Researcher: The target is lipoprotein BsmA from Pseudomonadota: MRTLPLLLLTLTLSGCSALRQTPQPPPPPTHQAQEISRAQSSNLPRLGSITSTSRGSPDDAQREIAQKANAAGATYYQIVALSETIMPGLWYASAVLYGPATSAAGSTQQ

The starting nanobody, numbered sequentially along its chain, is: EVQLVESGGGLVQPGGSLRLSCAASGFTFSYHLMSWVRQAPGKGLEWVATIGLDGLYTDYVDSVKGRFTISRDNAKKSLYLQMNSLRAEDTAVYYCARNSYGIIAYDYRGQGTLVTVSS

The predicted pose of the binder on its target:
């Protein structure tokens, strides 16, 4: 009877689970670039990065990032910065672009 | 208006080399994935190579790995394909293409440059 592994699993989850960066699979590819989290990007090929500077709101900068990622031909993007600049109402965003999981990239992590 | 103009094609012997160039205009070149695709006589389009925005990511169809090198110069808005150890099967019209949506499409390509590998 091996009940000890189950107890150890529950203890580790309660102790440090908030700090763990567990890789997750990205969503299936579509005809548009999709936003992903850092956990979903861990084994994807990095294609480069993009920035935006947009007047209005942080939503305007995020929307421009999504449009630029899609226009660039990326499969996924991860927003890594979003902040108001020194000029009020002018928002900066940056994102890393990723390609699709290839058999090599997808096969190395589950 | 987006324009892509390929050059550098020609007739070469097997084992020879060519360098293809693509001049881009009408868009922010450095914000786009770029690819080379080719079409052999009587056949469909074949993907050859893709390069990331900053030139660090590259990928190739297996048949050209180790022989072809894709590169870009964002300051010159130019895409390149260095083709070494050319074979008869590399004979095709080569197109510079701008990637679009995700993984699967090209929204613009040039008119192409013919590469003929023949004795």
């Amino acid at each position: 009877m091996r009940t000890l592994p189950l107890l150890l699993l529950t203890l580790t989850l309660s102790g440090c689970s908030a700090l763990r960066q567990t890789p997750q699979p990205p969503p299936p590819p579509t005809h548009q670039a999709q936003e992903i989290s850092r956990a979903q990007s861990s084994n994807l090929p990095r294609l480069g990065s993009i920035t935006s500077t947009s007047r209005g709101s942080p939503d305007d900068a995020q929307r421009e990032i999504a449009q630029k990622a899609n226009a660039a031909g990326a499969t996924y993007y991860q927003i890594v910065a979003l902040s108001e600049t020194i000029m009020p109402g002018l928002w900066y965003a940056s994102a890393v672009l990723y390609g699709p999981a290839t058999s090599a990239a997808g096969s190395t992590q589950q | 208006e987006v324009q892509l103009v390929e050059s550098g094609g020609g007739l070469v012997q097997p084992g020879g080399s060519l360098r293809l160039s693509c001049a881009a205009s009408g868009f922010t070149f450095s914000y786009h994935l770029m690819s080379w695709v080719r079409q052999a006589p009587g056949k469909g389009l074949e993907w050859v190579a893709t390069i990331g925005l900053d030139g660090l990511y590259t990928d190739y169809v297996d048949s050209v790995k180790g022989r072809f090198t894709i590169s870009r110069d964002n300051a010159k808005k130019s895409l390149y394909l260095q083709m070494n150890s050319l074979r008869a099967e590399d004979t095709a019209v080569y197109y510079c293409a701008r990637n679009s949506y995700g993984i699967i499409a090209y929204d613009y390509r040039g008119q192409g440059t013919l590469v003929t590998v023949s004795s």

Modeller: Every structure and binding outcome discussed here is a computed prediction, not a measurement.

Researcher: The first trial is S100Y, in the binder's CDR3. The starting design has no reliable placement on the target, so the serine has no assignable contacts. What happens to predicted affinity when this swap is introduced?

Modeller: Predicted affinity falls. The tyrosine variant cannot be placed reliably either, so contacts offer no explanation. The starting design remains the running best.

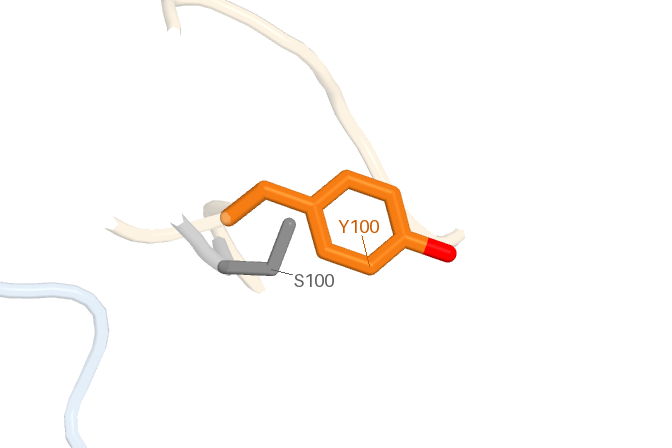
S100Y, with the old binder laid onto the new pose and no target residue near enough to draw; close-ups show the old side chain in gray, the new in orange and target residues in blue. The close-ups each come from a single predicted structure, whose polar contacts are dashed; some don't hold up in repeat predictions, and the text doesn't count them.

Researcher: D54K reverses a charge in CDR2, where the aspartate has no established partner. Judge this variant: does predicted binding drop?

Modeller: Yes, it drops in the prediction. The binder still has no dependable pose, so I cannot tie the loss to any target residue. D54 stays.

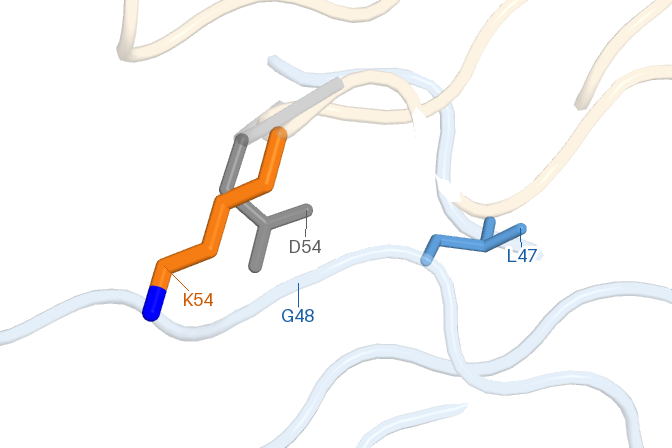
The binder's D54K swap beside target L47 and G48.

Researcher: H32P puts proline in CDR1, replacing a histidine whose contacts are likewise unresolved. Does it reduce the binder's modelled affinity?

Modeller: Yes, it reduces modelled affinity, and the placement remains uncertain. Proline restricts the backbone and removes an amide hydrogen, which might disturb the loop, but that is only an inference from general chemistry.

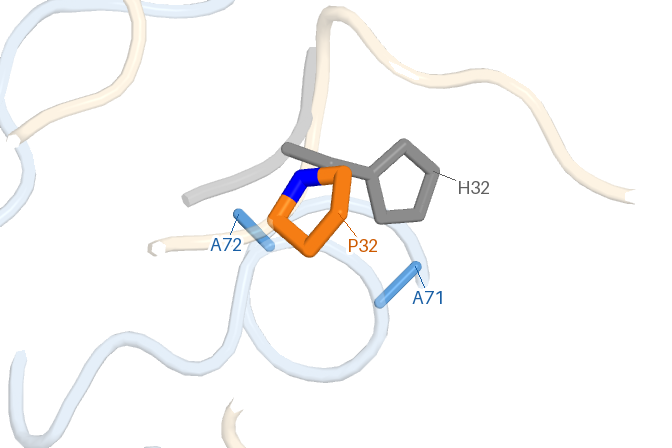
The binder's H32P swap beside target A71 and A72.

Researcher: H32Y exchanges that same histidine for a larger aromatic ring. What's the predicted binding verdict?

Modeller: Unfavorable: weaker binding is predicted, again without a trustworthy pose. Both proline and tyrosine trail histidine, so its size or hydrogen bonding may suit the position. H32 is kept.

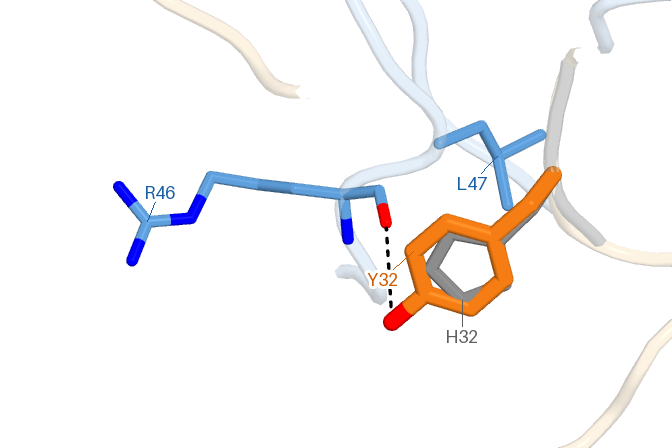
H32Y with target R46 and L47, the old binder laid onto the new pose.

Researcher: L53I replaces a CDR2 leucine, also without assignable contacts, with its isomer. How does it change expected affinity?

Modeller: It probably lowers it, going by the prediction. No settled pose emerges to explain why. Isoleucine branches closer to the backbone, so shape may matter here. The starting design is still the running best.

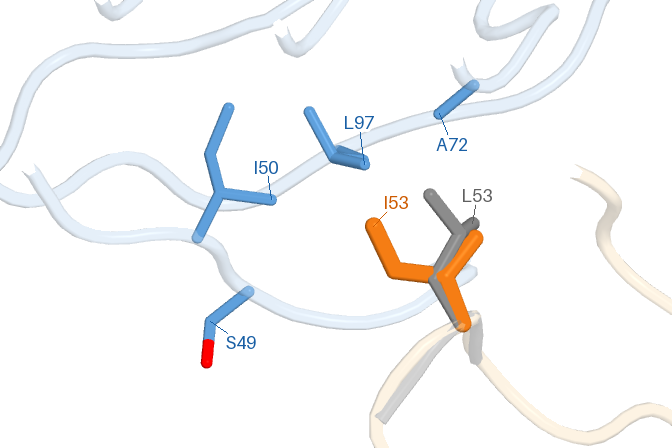
L53I with target S49, I50, A72 and L97, the old binder laid onto the new pose.

Researcher: I103F puts an aromatic ring in CDR3, where the isoleucine has no defined partner. What happens to computed affinity?

Modeller: Computed affinity rises, and the binder now takes a well-defined position. F103 rests against target L47, G99, P100 and A104, while its backbone hydrogen-bonds to the backbone of target G73. The broad ring plausibly covers this nonpolar patch better than isoleucine can. I103F is carried forward.

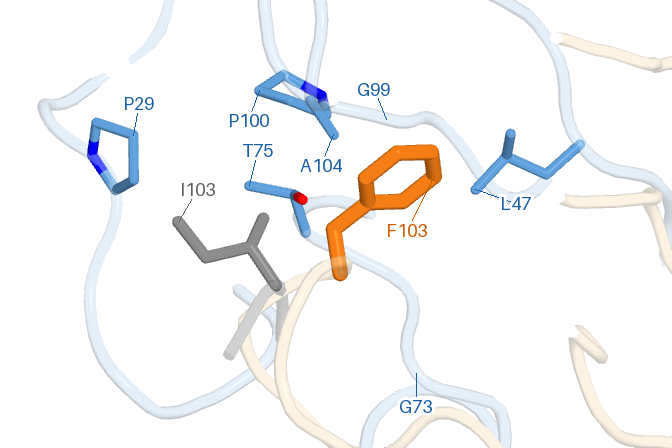
The binder's I103F swap among target residues including L47, G73, G99, P100 and A104.

Researcher: Next door in CDR3, the binder's I104 lies against target A104. Judge the I104Y variant: does predicted binding drop?

Modeller: No, it is predicted to climb sharply. The tyrosine itself holds no consistent target contact in this variant. Elsewhere, binder S100 gains a hydrogen bond to the backbone of target A71, and binder Y101 gains a backbone-to-backbone bond with target N70. The benefit may be indirect, with tyrosine helping CDR3 settle against the target's helix. The running best is now I103F+I104Y.

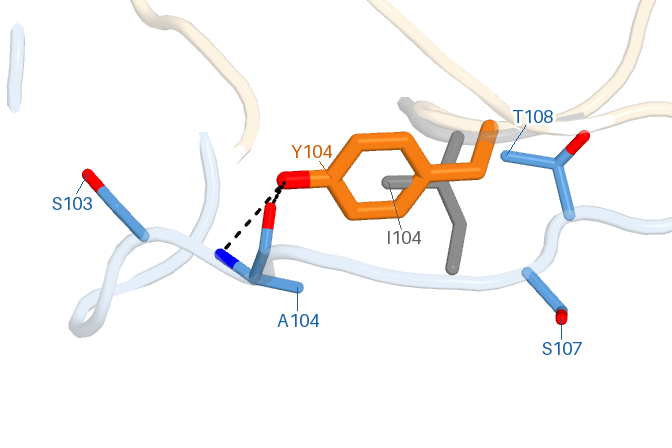
The binder's I104Y swap with target S103, A104, S107 and T108.

Researcher: In CDR2, the binder's Y57 leans on target P45 and L47. Does Y57R reduce modelled affinity?

Modeller: Yes, it greatly reduces modelled affinity, and the binder loses its reliable placement. A flexible, charged arginine is probably a poor substitute for a ring lying on proline and leucine. Y57 stays.

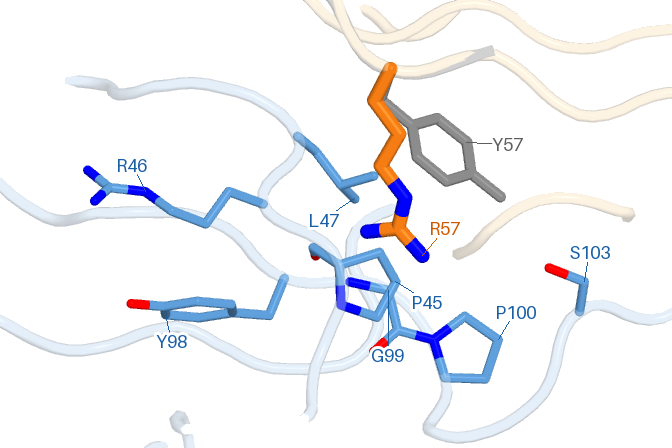
Y57R laid onto the earlier design's pose, with target residues including P45, R46 and L47.

Researcher: In the running best, the binder's D54 only grazes target L47 and G48, on a strand. What's the predicted binding verdict on D54I?

Modeller: Unfavorable: much weaker binding is predicted, with no dependable pose. Such light contacts do not explain so large a loss. Aspartate often stabilizes turns, so it may support the shape of CDR2 in a way isoleucine cannot.

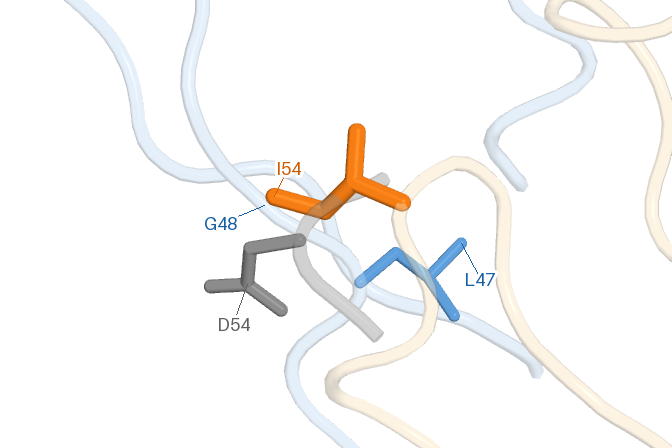
The binder's D54I swap beside target L47 and G48.

Researcher: The binder's Y106, in CDR3, has no lasting contact with the target. How does Y106D change expected affinity?

Modeller: It probably lowers it a great deal, according to the prediction. Aspartate makes no lasting contact either, so the interface gives no direct explanation. The ring might brace CDR3 within the binder, or the added charge might be unwelcome. Y106 is retained.

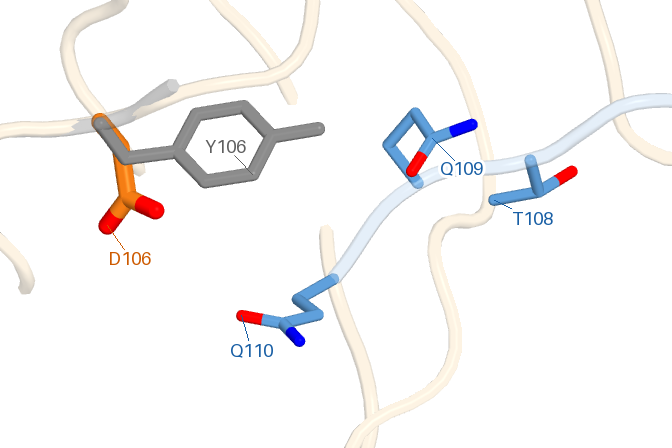
The binder's Y106D swap with target T108, Q109 and Q110.

Researcher: D54S gives CDR2 a small polar residue in place of the aspartate that brushes target L47 and G48. What happens to predicted affinity?

Modeller: Predicted affinity falls steeply, and the placement becomes uncertain. Lysine, isoleucine and serine all fare worse than aspartate despite their different sizes and polarities. That suggests the carboxylate matters, perhaps for loop shape or charge balance. The running best remains I103F+I104Y.

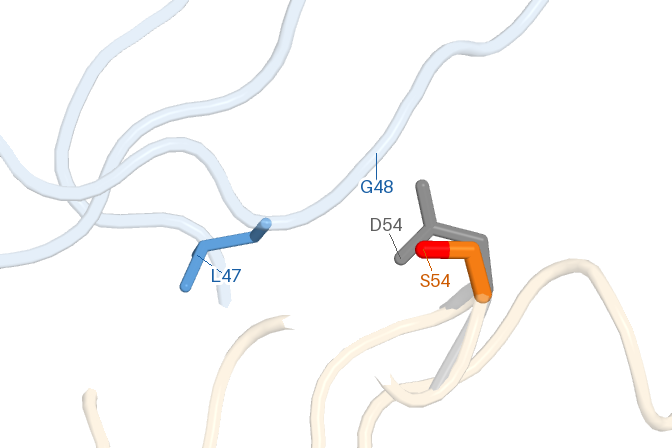
D54S laid onto the earlier design's pose, with target L47 and G48.

Researcher: The binder's Y31, in CDR1, sits against K68 on the target's helix. Judge the Y31E variant: does computed binding drop?

Modeller: No, computed binding climbs. Glutamate keeps the contact with target K68 and adds a salt bridge to it. Pairing with the lysine's positive charge is the likely benefit. Y31E joins the running best.

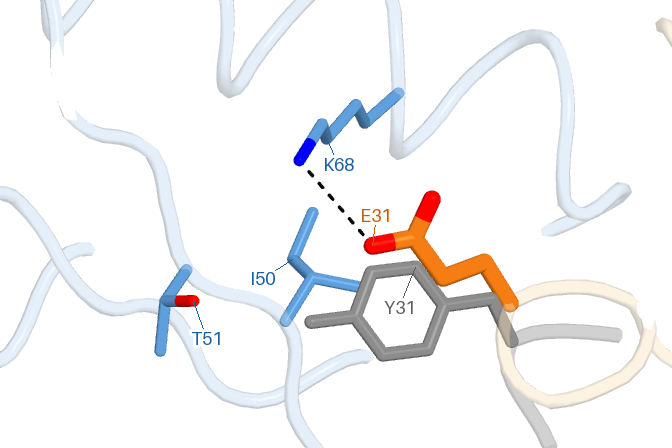
The binder's Y31E swap with target I50, T51 and K68.

Researcher: The binder's F103 now covers target L47, G99 and P100 and shares a backbone hydrogen bond with target G73. Does F103Q reduce predicted affinity?

Modeller: Yes, the predicted reduction is large. Glutamine only skims target G73 and P100. Binder S100 and Y101 lose their hydrogen bonds to the helix, and Y101 gives up its packing against target A71 while picking up target H31. The phenyl ring seems to anchor the surrounding loop as a polar amide cannot. F103 stays.

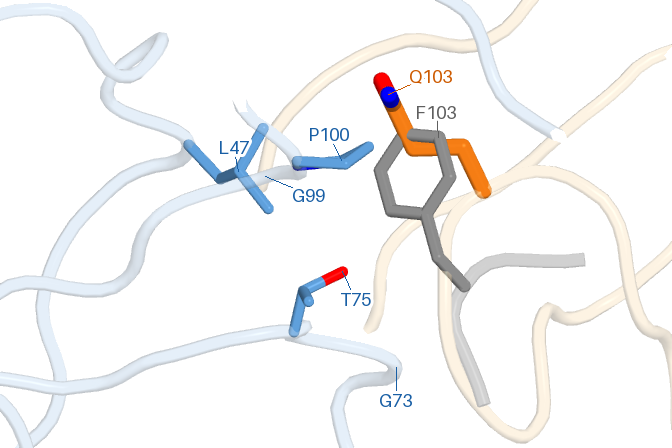
The binder's F103Q swap with target L47, G73, T75, G99 and P100.

Researcher: In CDR2, the binder's L56 makes only glancing contact with target Q109. What's the predicted binding verdict on L56S?

Modeller: Indifferent: no real change is predicted. Serine has no persistent target contact, which suggests the leucine's light touch contributes little. The running best keeps L56.

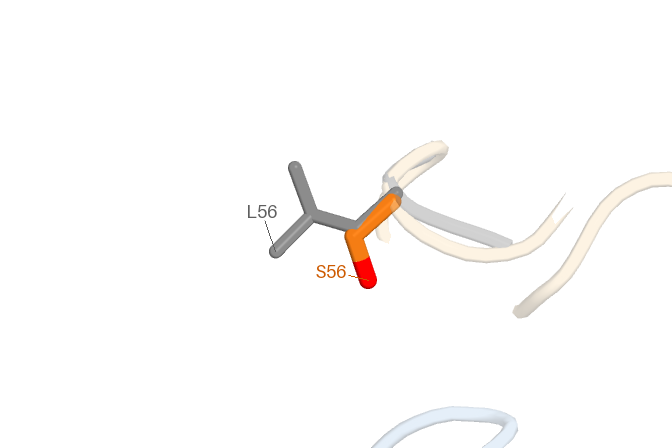
The binder's L56S swap, with no target residue close enough to be drawn.

Researcher: The binder's T58, also in CDR2, has no regular partner on the target. How does T58Q change modelled affinity?

Modeller: It probably leaves modelled affinity unchanged. Glutamine finds no partner either. Binder Y101 loses its packing against target A71, apparently at little cost. The swap is not carried forward.

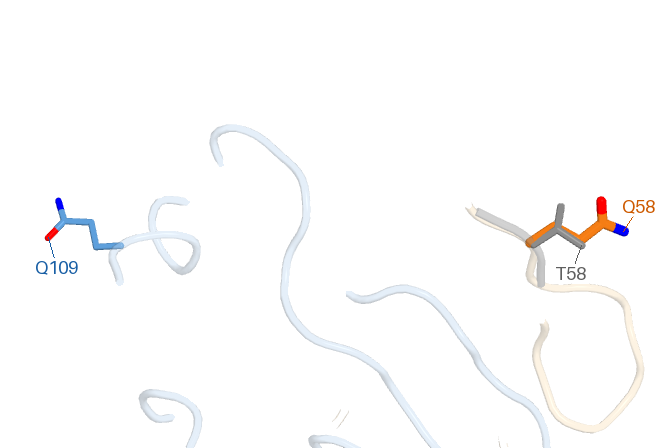
The binder's T58Q swap with target Q109.

Researcher: In CDR3, the binder's G102 lightly touches target H31 and G73. What happens to computed affinity when G102K is introduced?

Modeller: Computed affinity falls a long way. The binder shifts, and lysine just brushes target H31. Binder E31 no longer rests on target K68, and binder S100 and Y101 lose their hydrogen bonds to the helix. The loop may need glycine's small size or backbone freedom to sit in place. G102 is kept.

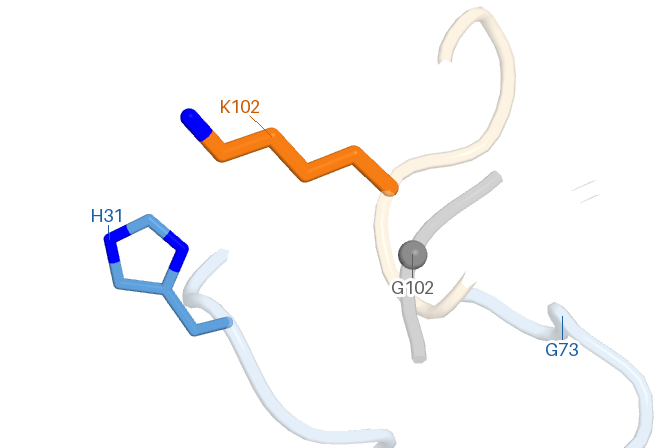
The binder's G102K swap with target H31 and G73.

Researcher: The binder's N99, in CDR3, has faint contacts with target A71, A72 and G73. Judge the N99D variant: does predicted binding drop?

Modeller: Yes, it drops heavily in the prediction. Aspartate still grazes target A72 and G73, but the pose moves. Binder Y101 now meets target P100, and binder F103 meets target T30 and H31. The helix hydrogen bonds from binder S100 and Y101 disappear, as does the packing of E31 against target K68. Since the two side chains are similar in size, the likely cause is the new charge or the loss of the amide's hydrogen-bond donor. N99 stays.

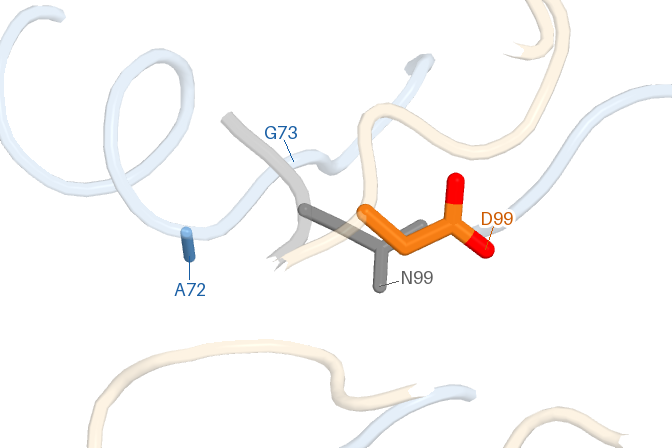
The binder's N99D swap with target A72 and G73.

Researcher: The binder's Y101, in CDR3, lies against target N70 and A71, with a backbone-to-backbone hydrogen bond to N70. Does Y101I reduce expected affinity?

Modeller: Yes, it reduces expected affinity. In a shifted pose, isoleucine contacts target H31 and N70, and binder S100 loses its bond to the backbone of target A71. A branched side chain may seat this stretch against the helix less well than a flat ring. Y101 is retained.

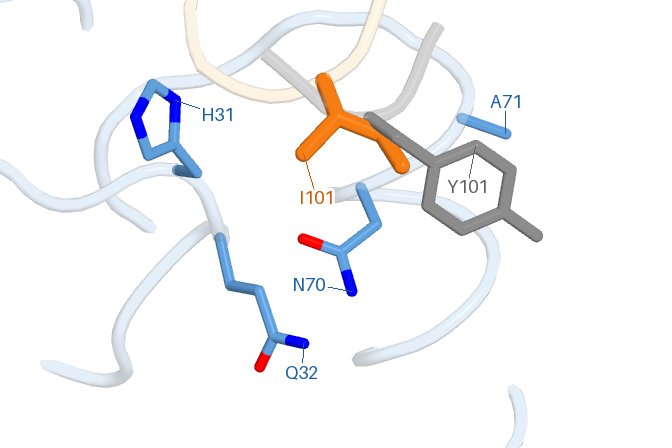
The binder's Y101I swap with target H31, Q32, N70 and A71.

Researcher: Which design ranks best overall?

Modeller: Y31E+I103F+I104Y, which has a confidently modelled interface and is predicted to bind far better than the start. Its sequence is: EVQLVESGGGLVQPGGSLRLSCAASGFTFSEHLMSWVRQAPGKGLEWVATIGLDGLYTDYVDSVKGRFTISRDNAKKSLYLQMNSLRAEDTAVYYCARNSYGFYAYDYRGQGTLVTVSS

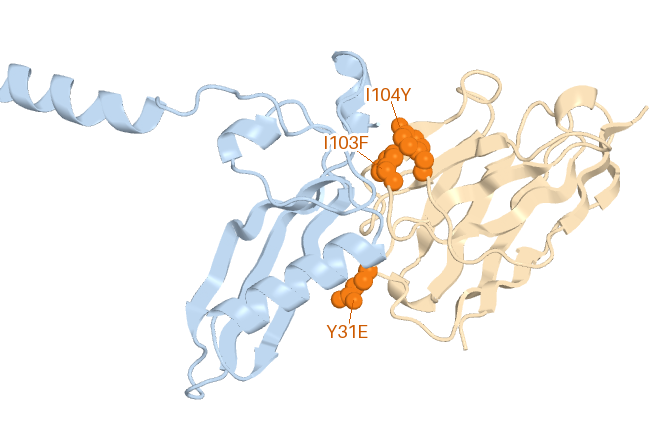
The whole final complex, with the target in pale blue, the binder in pale orange and the side chains changed by Y31E+I103F+I104Y as orange spheres.

Researcher: What does this target want from a binder?

Modeller: The predictions favor aromatic and nonpolar cover around target L47. Binder F103 spans that leucine and target G99 and P100, while binder Y57 covers it along with target P45. Binder L33 also rests on L47, and binder L53 bonds to its backbone while leaning on target L97. Tyrosine is favored over isoleucine at binder position 104. It touches target P100 in the final complex, though its benefit may come mainly through loop shape.

Along the target's helix, they favor an acidic side chain at binder position 31 to pair with target K68, together with hydrogen bonds to the target's backbone. These run from binder Y101 to N70, from binder H32 and S100 to A71, from binder L33 to A72, and from binder F103 to G73 just beyond the helix.

The predictions argue against replacing the rings at binder positions 57, 101 and 103. They also favor keeping the binder's D54, N99, G102 and Y106, which touch the target lightly or not at all but may hold the loops in shape. L56S and T58Q are tolerated without gain, so sparse contact alone does not tell you whether a position is free to change.